Nanobody variants against a Caldivirga phosphoribosyltransferase

Target, a phosphoribosyltransferase from Caldivirga: MNLMVEFKYLSWDDVMDLTIKVSESIVRDNYRPNIVVGVARGGVVIAKIIEDILGIGNMTSIEVKLYKGINNRGEEAKIAQPLPVSVKGLRVLLVDDVSDTGTTLSTAYNYLKEQGAAEIKTATLMIKPWTRFKPDYYADEATAWIIFPWELGETIRELGNRFDAALGEARNNSIVSRIRNLVHNTPTNTK

Starting nanobody (VHH), numbered sequentially along the chain: EVQLLESGGGEVQPGGSLRLSCAASGFIFDDHFFSWYRQAPGKQREWVSTIITDDFIIYAESVKGRFTISRDNAKNTLYLQMSSLRAEDTAVYYCATYLFPQGGGRRRSAPPYWGQGTLVTVKP

The predicted pose of the binder on its target:
Amino acid sequence: MNLMVEFKYLSWDDVMDLTIKVSESIVRDNYRPNIVVGVARGGVVIAKIIEDILGIGNMTSIEVKLYKGINNRGEEAKIAQPLPVSVKGLRVLLVDDVSDTGTTLSTAYNYLKEQGAAEIKTATLMIKPWTRFKPDYYADEATAWIIFPWELGETIRELGNRFDAALGEARNNSIVSRIRNLVHNTPTNTK
Amino acid sequence: EVQLLESGGGEVQPGGSLRLSCAASGFIFDDHFFSWYRQAPGKQREWVSTIITDDFIIYAESVKGRFTISRDNAKNTLYLQMSSLRAEDTAVYYCATYLFPQGGGRRRSAPPYWGQGTLVTVKP
């Protein structure tokens, strides 16, 4: 029995499997986006993969930052990096890696609507059970904390001495071990 | 250093009530959101409830209407009020905490910190 069962490392192959499932759902729905918008940063990775699989040929990104509302009420977001191109009249696929509280996707969705998108559908690899925004397409529901392969450095720094317990057997993966060594040997890893 | 200490577990009859507490220290309580999880012997850990903010609370379907999660920021304490308890609610209950993410366009909390757990036994 693993008390850290709530952590799950996803390899790049795992990410590809989930992204293919999302892409299949989009095809089954007959949705034909003409632009993919990735929510930076992790959402851009997935947006690029979907853009390639579906042959969309048009992609951009936005950045959304979260903060707590006044007096511990609600959760708010701001567009920190707006669209660099127009989406007016386009069919948008809005992509992020996980829908956690839903505030990021909700904010990005409303922003794209304000920018004149003709149609917006949403996709993530995972959702959390507590999300208030279920995307139109998702591959799975996370009951565990997902560690994406592009987050290994951050995870190692945050977990510190709990990293081995959190990853279980995955901690012995060659890629994981090599990144761990880089993080531990970096002279300025506390910025 | 983040510390979480659950208390309030014990034995109850079916239909009974218990209130669990989770005392928190070592971080700014308001910067975090909190969850309860439970684990029955030989089973995988199961999510019970999450409180993001005072007006953003979610429950697992299996406990909805019977359990209430709450927090007292002045006491740095998380609560789980359990009522209408059933034999299948027997488990070790854990609180967990997550830091609100900073930047990046998505919520990514620090990996959860867990308490030691408190045992709830509902007699058959």
């Amino acid at each position: 029995m693993n008390l850290m069962v709530e952590f799950k490392y996803l390899s790049w192959d795992d990410v590809m499997d989930l992204t293919i499932k999302v892409s299949e759902s989009i095809v089954r729905d007959n949705y034909r986006p003409n632009i993919v918008v990735g929510v930076a940063r992790g959402g851009v990775v997935i947006a690029k993969i979907i853009e390639d699989i579906l042959g969309i040929g048009n992609m951009t990104s936005i950045e959304v930052k979260l903060y707590k509302g006044i007096n511990n009420r609600g959760e708010e977001a701001k567009i920190a990096q707006p669209l660099p191109v127009s989406v007016k009249g386009l069919r948008v696929l809005l992509v992020d890696d996980v829908s956690d509280t839903g505030t990021t996707l909700s904010t990005a969705y409303n922003y794209l609507k304000e920018q004149g998108a003709a149609e917006i559908k949403t996709a993530t690899l995972m959702i959390k059970p507590w999300t208030r925004f279920k995307p139109d397409y998702y591959a799975d529901e996370a009951t565990a904390w997902i560690i994406f392969p592009w987050e290994l450095g951050e995870t190692i720094r945050e977990l510190g001495n709990r990293f081995d317990a959190a990853l279980g057997e995955a901690r012995n993966n060659s890629i994981v071990s090599r990144i761990r060594n880089l993080v531990h040997n970096t002279p300025t890893n506390t910025k | 250093e983040v510390q979480l200490l659950e208390s309030g577990g014990g034995e109850v009859q079916p239909g009974g009530s218990l209130r669990l507490s989770c005392a928190a220290s070592g971080f700014i309580f308001d910067d975090h959101f909190f969850s309860w999880y439970r684990q029955a012997p030989g089973k995988q850990r199961e999510w019970v409830s999450t409180i993001i903010t005072d007006d953003f609370i979610i429950y697992a379907e299996s406990v909805k209407g019977r359990f209430t999660i709450s927090r007292d920021n002045a006491k740095n304490t998380l609560y789980l009020q359990m009522s209408s308890l059933r034999a299948e609610d027997t488990a070790v209950y854990y609180c967990a905490t997550y830091l609100f993410p900073q930047g990046g366009g998505r919520r990514r909390s620090a990996p959860p910190y867990w308490g030691q757990g408190t045992l709830v036994t509902v007699k058959p």

All structures and binding outcomes described here are computational predictions, not measurements.

1. G104→Y + R108→Y, both in CDR3, gives a poorer predicted binder than the starting design, which serves as the template. In the template, G104 has no stable partner, while R108 lies against target E151 and forms salt bridges with target E154 and E158. The mutant cannot be placed reliably on the target. Removing a positive charge from this acidic patch is a plausible cause, but the two replacements are not separated.

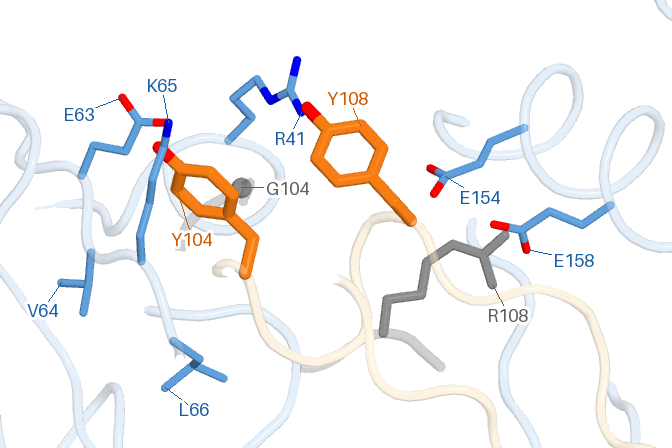
G104→Y + R108→Y overlaid on the template's pose, with old side chains in gray, new ones in orange and target residues, including L66, E154 and E158, in blue. Dashes in these pictures mark polar contacts in a single prediction; the discussion ignores those that don't recur across predictions.

2. F56→N + F100→L, in CDR2 and CDR3 respectively, is computed to be unfavorable. The template's F56 rests against target T101 and R132, and its F100 against target K68. Losing both aromatic rings may remove useful packing, although the mutant's pose is too uncertain to show what the new side chains do.

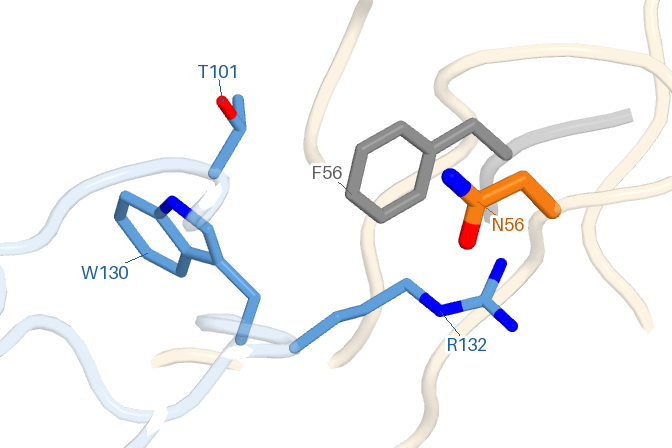
F56→N with target T101, W130 and R132.

3. I58→T + G103→R ranks better and becomes the template. In CDR2, the smaller, more polar threonine keeps isoleucine's contact with target W130, while CDR3 position 103 has no consistent partner before or after. Elsewhere, hydrogen bonds appear from the binder's S109 backbone to target W145 and from binder Y113 to target R162, and binder R106 loses its salt bridge to target D97. The local contacts do not explain the gain, and neither replacement can be credited alone.

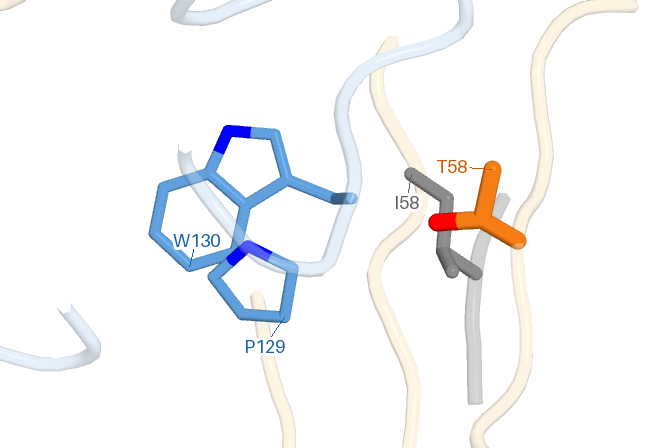
I58→T with target P129 and W130.

4. D54→E + P101→R ranks about level with the template and is not kept. CDR2 position 54 gives up a marginal contact with target N72. In CDR3, arginine exchanges proline's packing against target L66 for a salt bridge with target E158. The hydrogen bonds from binder S109 and Y113 to target W145 and R162 disappear, which may offset the new charge pair.

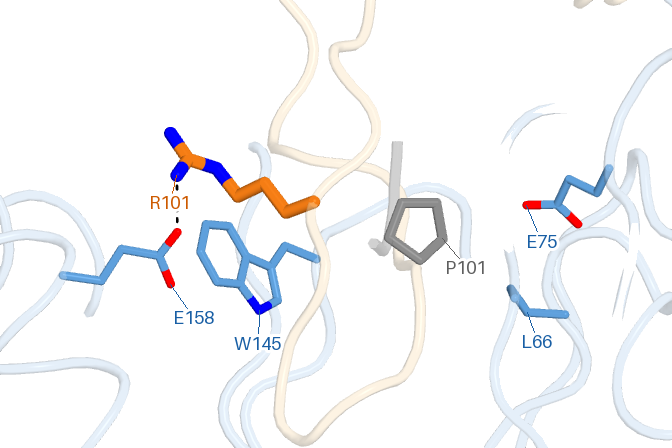
P101→R with target L66, E75, W145 and E158.

5. R107→Y + P112→W, both in CDR3, is computed to be roughly neutral, so the template stays. R107 has no persistent contact in this template, and tyrosine only grazes target L66 and D100. The large tryptophan retains proline's contact with target W145 and also reaches target L3 and V5. As the pose shifts, binder R108 gains salt bridges to target E154 and E158, but binder P101 and P111 leave target L66 and F7, respectively. Gains and losses appear to cancel.

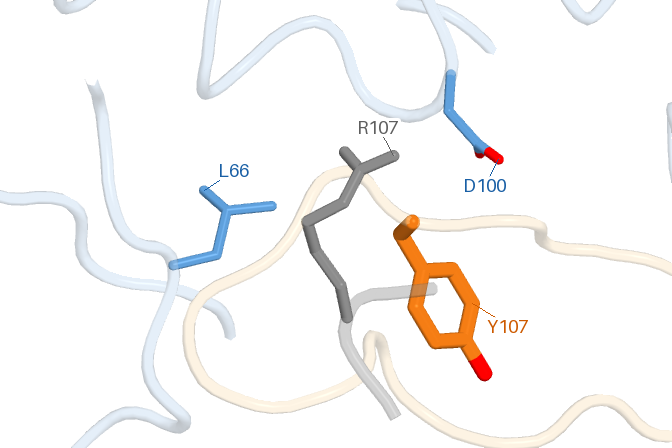
R107→Y with target L66 and D100, the old binder overlaid on the new pose.

6. F56→N + Q102→K leaves predicted binding about unchanged and is not carried forward. Asparagine loses the ring's contact with target T101 but stays against target R132 and hydrogen bonds to it. CDR3 position 102 remains peripheral, brushing target L66 instead of Y67. Position 56 thus seems not to need an aromatic ring, which suggests that F100→L or the different template matters in mutant 2.

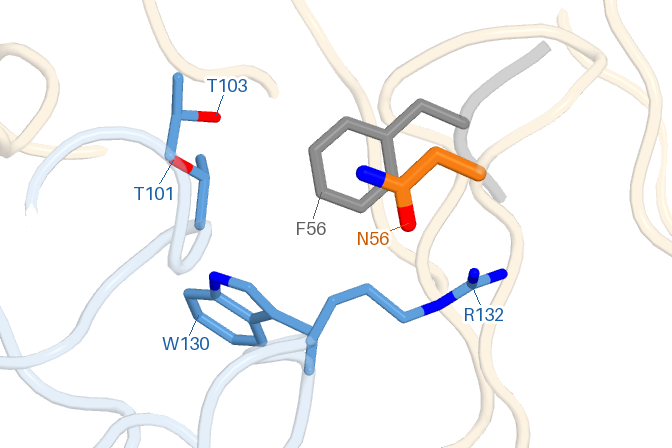
F56→N with target T101, T103, W130 and R132.

7. D31→Q + S109→Y ranks worse than the template. In CDR1, the salt bridge from D31 to target K68 dwindles to a faint contact with the neutral glutamine. In CDR3, serine's hydrogen bonds to target D100 and W145 give way to a tyrosine that lies against target D100 and T101 and bonds to target E75. Either loss could contribute, and new salt bridges from binder R106 to target D96 and D97 apparently do not compensate.

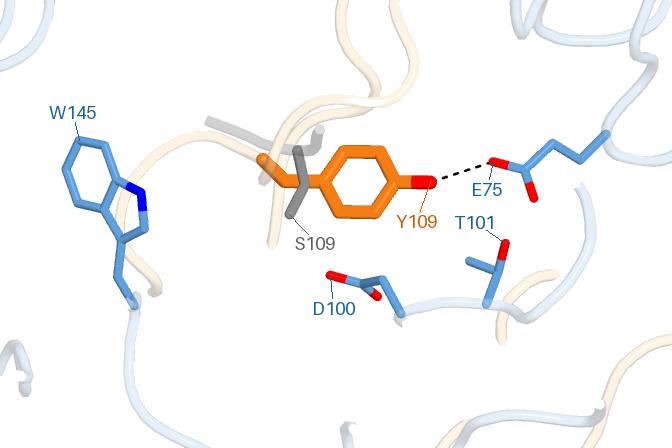
S109→Y with target E75, D100, T101 and W145.

8. D31→R is a poorer predicted binder. Arginine puts a positive charge where aspartate pairs with target K68, and it makes little contact with that lysine. The backbone hydrogen bond from binder S109 to target W145 is also lost. This single replacement supports a preference for an acid at position 31, consistent with mutant 7.

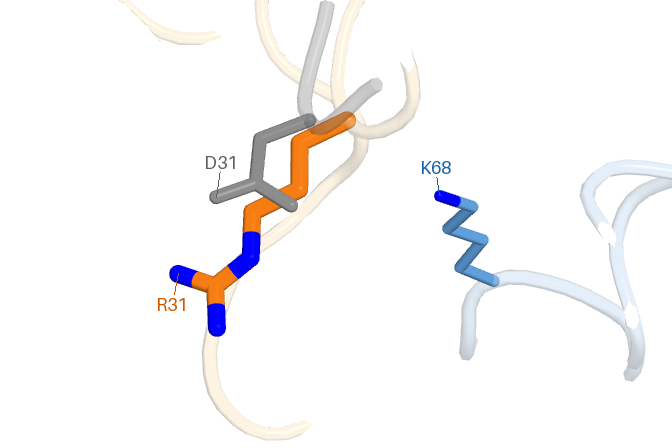
D31→R with target K68.

9. F100→R + S109→F, both in CDR3, ranks about the same, and the template is retained. Arginine keeps the contact of F100 with target K68, loses that with E75 and adds a hydrogen bond to target N72. At position 109, phenylalanine trades hydrogen bonds to target D100 and W145 for packing against target W145, E151 and E154. A bulky ring can therefore be accommodated here, hinting that D31→Q accounts for much of the decline in mutant 7.

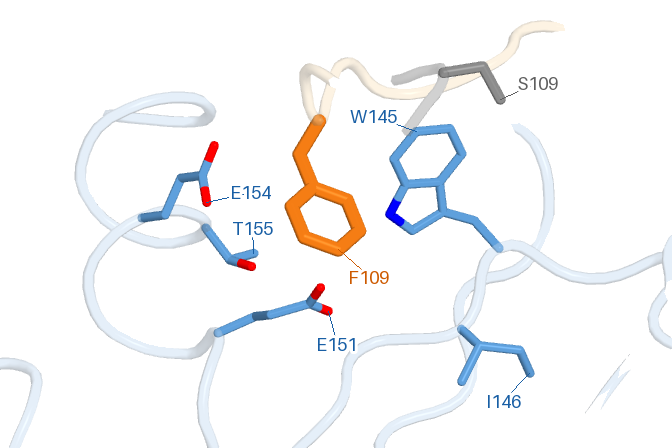
S109→F with target W145, E151 and E154, the old binder overlaid on the new pose.

10. F56→D is computed to be favorable, and this mutant becomes the template. Phenylalanine lies against target T101 and R132, whereas aspartate keeps only the R132 contact and adds a salt bridge to it. Binder framework residue W47 also gains contact with target T143. A complementary charge seems to suit this arginine better than a hydrophobic ring does.

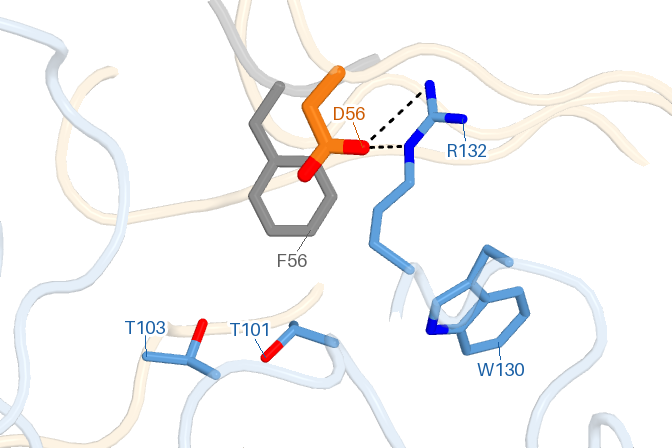
F56→D with target T101, T103, W130 and R132.

11. D56→N + P101→I yields a poorer predicted binder. Asparagine, similar to aspartate in size but uncharged, remains against target R132 without the salt bridge. Isoleucine loses proline's contacts with target L66 and E75 and finds no lasting substitute. The result agrees with a preference for negative charge at position 56, although the lost CDR3 packing may also count.

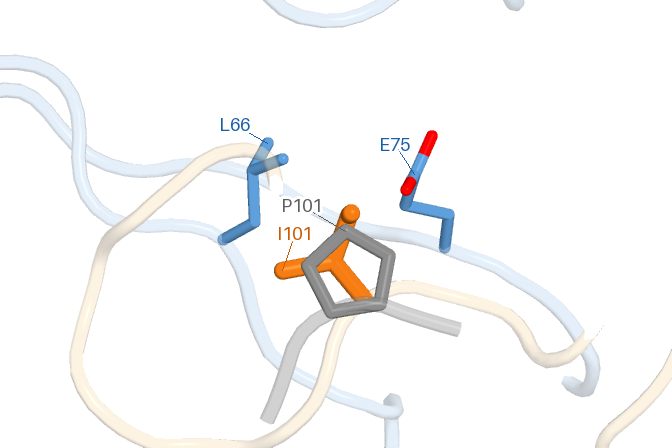
P101→I with target L66 and E75.

12. Q102→S + A110→G, both in CDR3, is a better predicted binder and is adopted as the template. Where glutamine has no regular partner, serine fits against target L66, Y67 and E75, bonding to E75 through both backbone and side chain. Alanine only skims target W145 and E158, whereas glycine makes a backbone hydrogen bond to W145. The pose shifts, bringing binder P101 onto target T101, binder R103 onto target K68 and binder R106 into a salt bridge with target E154. Smaller residues may let the loop settle closer, though their separate shares are unresolved here.

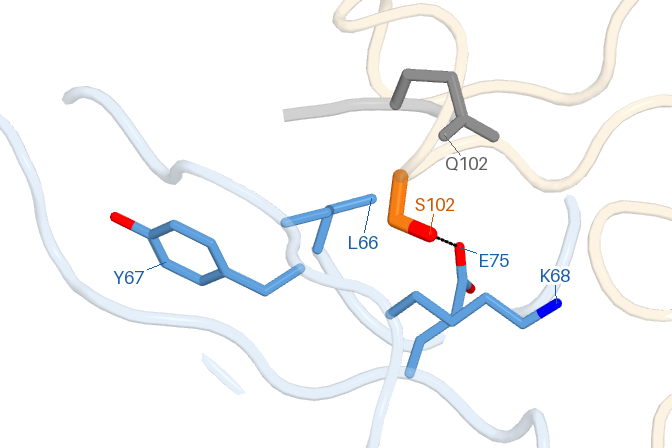
Q102→S with target L66, Y67, K68 and E75.

13. F33→I, in CDR1, ranks far worse. The template's phenylalanine sits against target T101 and W130, while isoleucine makes only glancing contact with target E75 and T101. The binder moves, and its P101 loses target E75 and T101 as its S102 loses target L66. The flat ring probably provides a support that the shorter, branched side chain cannot, with consequences extending into CDR3.

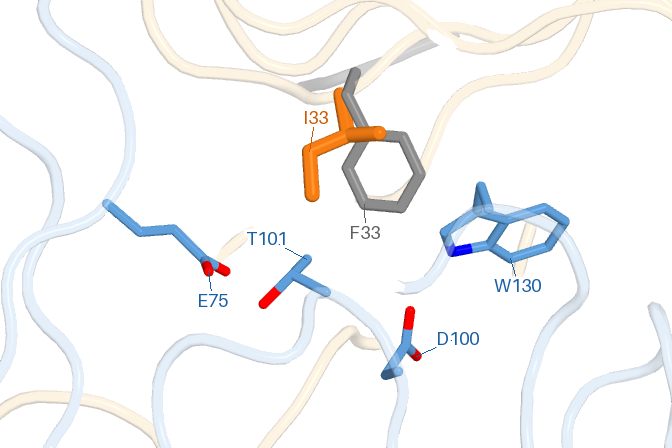
F33→I with target E75, D100, T101 and W130.

14. S109→G + Y113→L, both in CDR3, is computed to be strongly unfavorable. Serine hydrogen bonds to target D100 and, through its backbone, to both D100 and W145; glycine retains only a slight touch on D100. Tyrosine packs against and hydrogen bonds to target R162, whereas leucine, lacking ring and hydroxyl, merely brushes target M4 and V5. The pose changes, and binder R107 leaves target V39. Two attachment points are disrupted together, so the cost cannot be assigned to either.

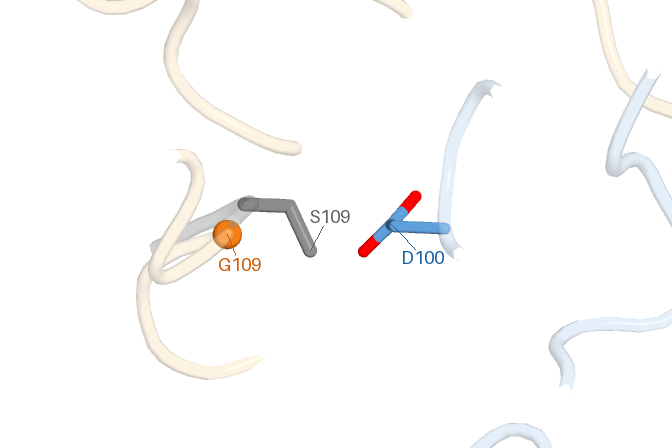
S109→G with target D100.

15. S35→F + R107→S produces a much poorer predicted binder. In this template, CDR3 residue R107 lies among target V39, V64, L66 and T104, bonds to the backbone of target V39 and A40, and pairs with target D96. Serine makes only faint contacts there. In CDR1, phenylalanine presses on target W130, which S35 scarcely reaches. The pose shifts, binder F33 and Y98 lose W130, and binder D31 loses its salt bridge to target K68. Crowding by the new ring and loss of the arginine are both possible causes.

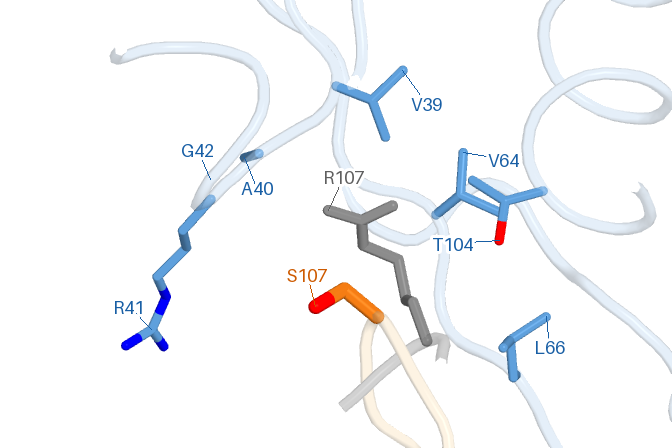
R107→S with target V39, A40, R41, V64, L66 and T104.

16. S102→K ranks worse than the template. Lysine loses both hydrogen bonds to target E75 and the close fit against target L66 and Y67, keeping just a trace of contact with L66. Neighboring binder P101 also comes away from target E75 and T101. Although its charge complements E75, lysine seems too long for this site, in line with the sparse contacts of glutamine and lysine in mutant 6.

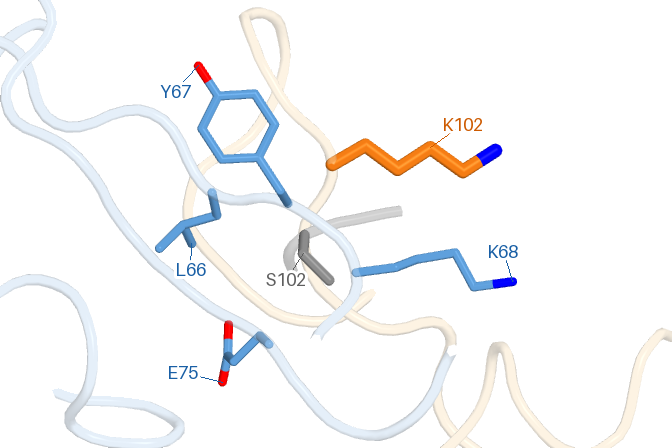
S102→K with target L66, Y67, K68 and E75.

17. R107→T is computed to be about neutral, and the template stands. Threonine keeps only the contact with target T104, giving up the salt bridge to target D96, the bonds to the target backbone and the remaining packing. The contacts do not explain why this costs so little. The result suggests that S35→F is the larger liability in mutant 15, although serine and threonine at position 107 need not behave alike.

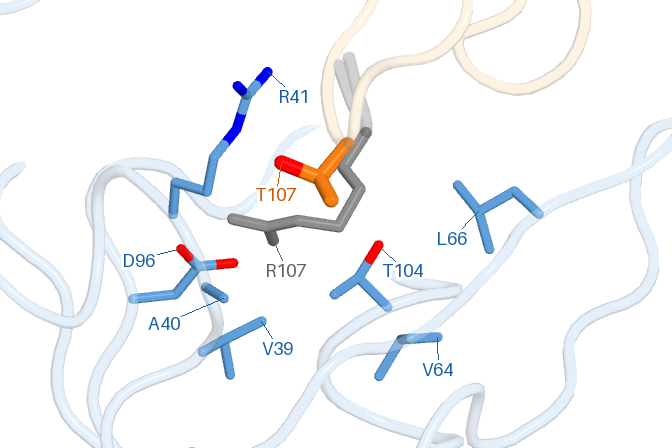
R107→T with target V39, A40, V64, L66, D96 and T104.

The best design overall is mutant 12, which ranks far better than the starting design and has a confidently predicted interface. It carries F56→D + I58→T + Q102→S + G103→R + A110→G.

Final sequence: EVQLLESGGGEVQPGGSLRLSCAASGFIFDDHFFSWYRQAPGKQREWVSTIITDDDITYAESVKGRFTISRDNAKNTLYLQMSSLRAEDTAVYYCATYLFPSRGGRRRSGPPYWGQGTLVTVKP

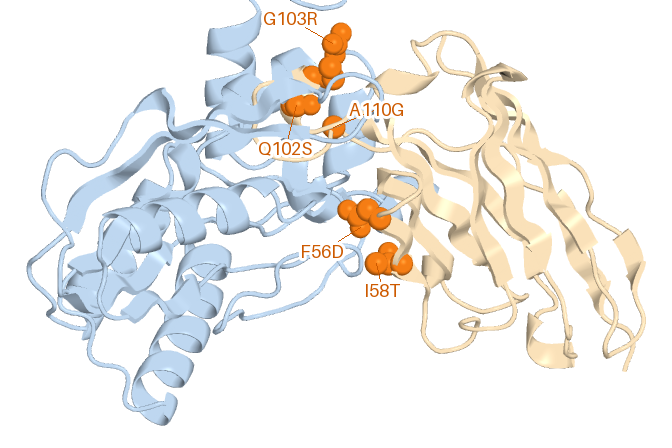
The whole final complex, with the target in pale blue, the binder in pale orange and side chains that differ from the start as orange spheres.

Against this target, the predictions favor acidic binder residues at positions 31 and 56, facing target K68 and R132, and an aromatic ring at position 33 against target T101 and W130. Binder W47, T50, T58 and Y98 complete the packing around W130. In CDR3, they favor a small hydrogen-bonding residue at position 102 beside target E75, accompanied in the best design by G110, whose backbone bonds to target W145.

The rest of CDR3 carries much of the modelled interface. Binder R106 and R108 supply positive charge to the target's acidic patch of E151, E154 and E158, and binder P111 and P112 cover target F7 and W145. Binder S109 and Y113 hydrogen bond to target D100 and R162, respectively. Binder R107, despite its extensive contacts, can give way to threonine with little predicted change.

The predictions argue against reversing the charge at position 31, exchanging the ring at 33 for isoleucine, or placing lysine at 102. On the less direct evidence of paired replacements, they also disfavor a bulky ring at 35, removing the charge at 56 or 108, and giving up S109 and Y113 together.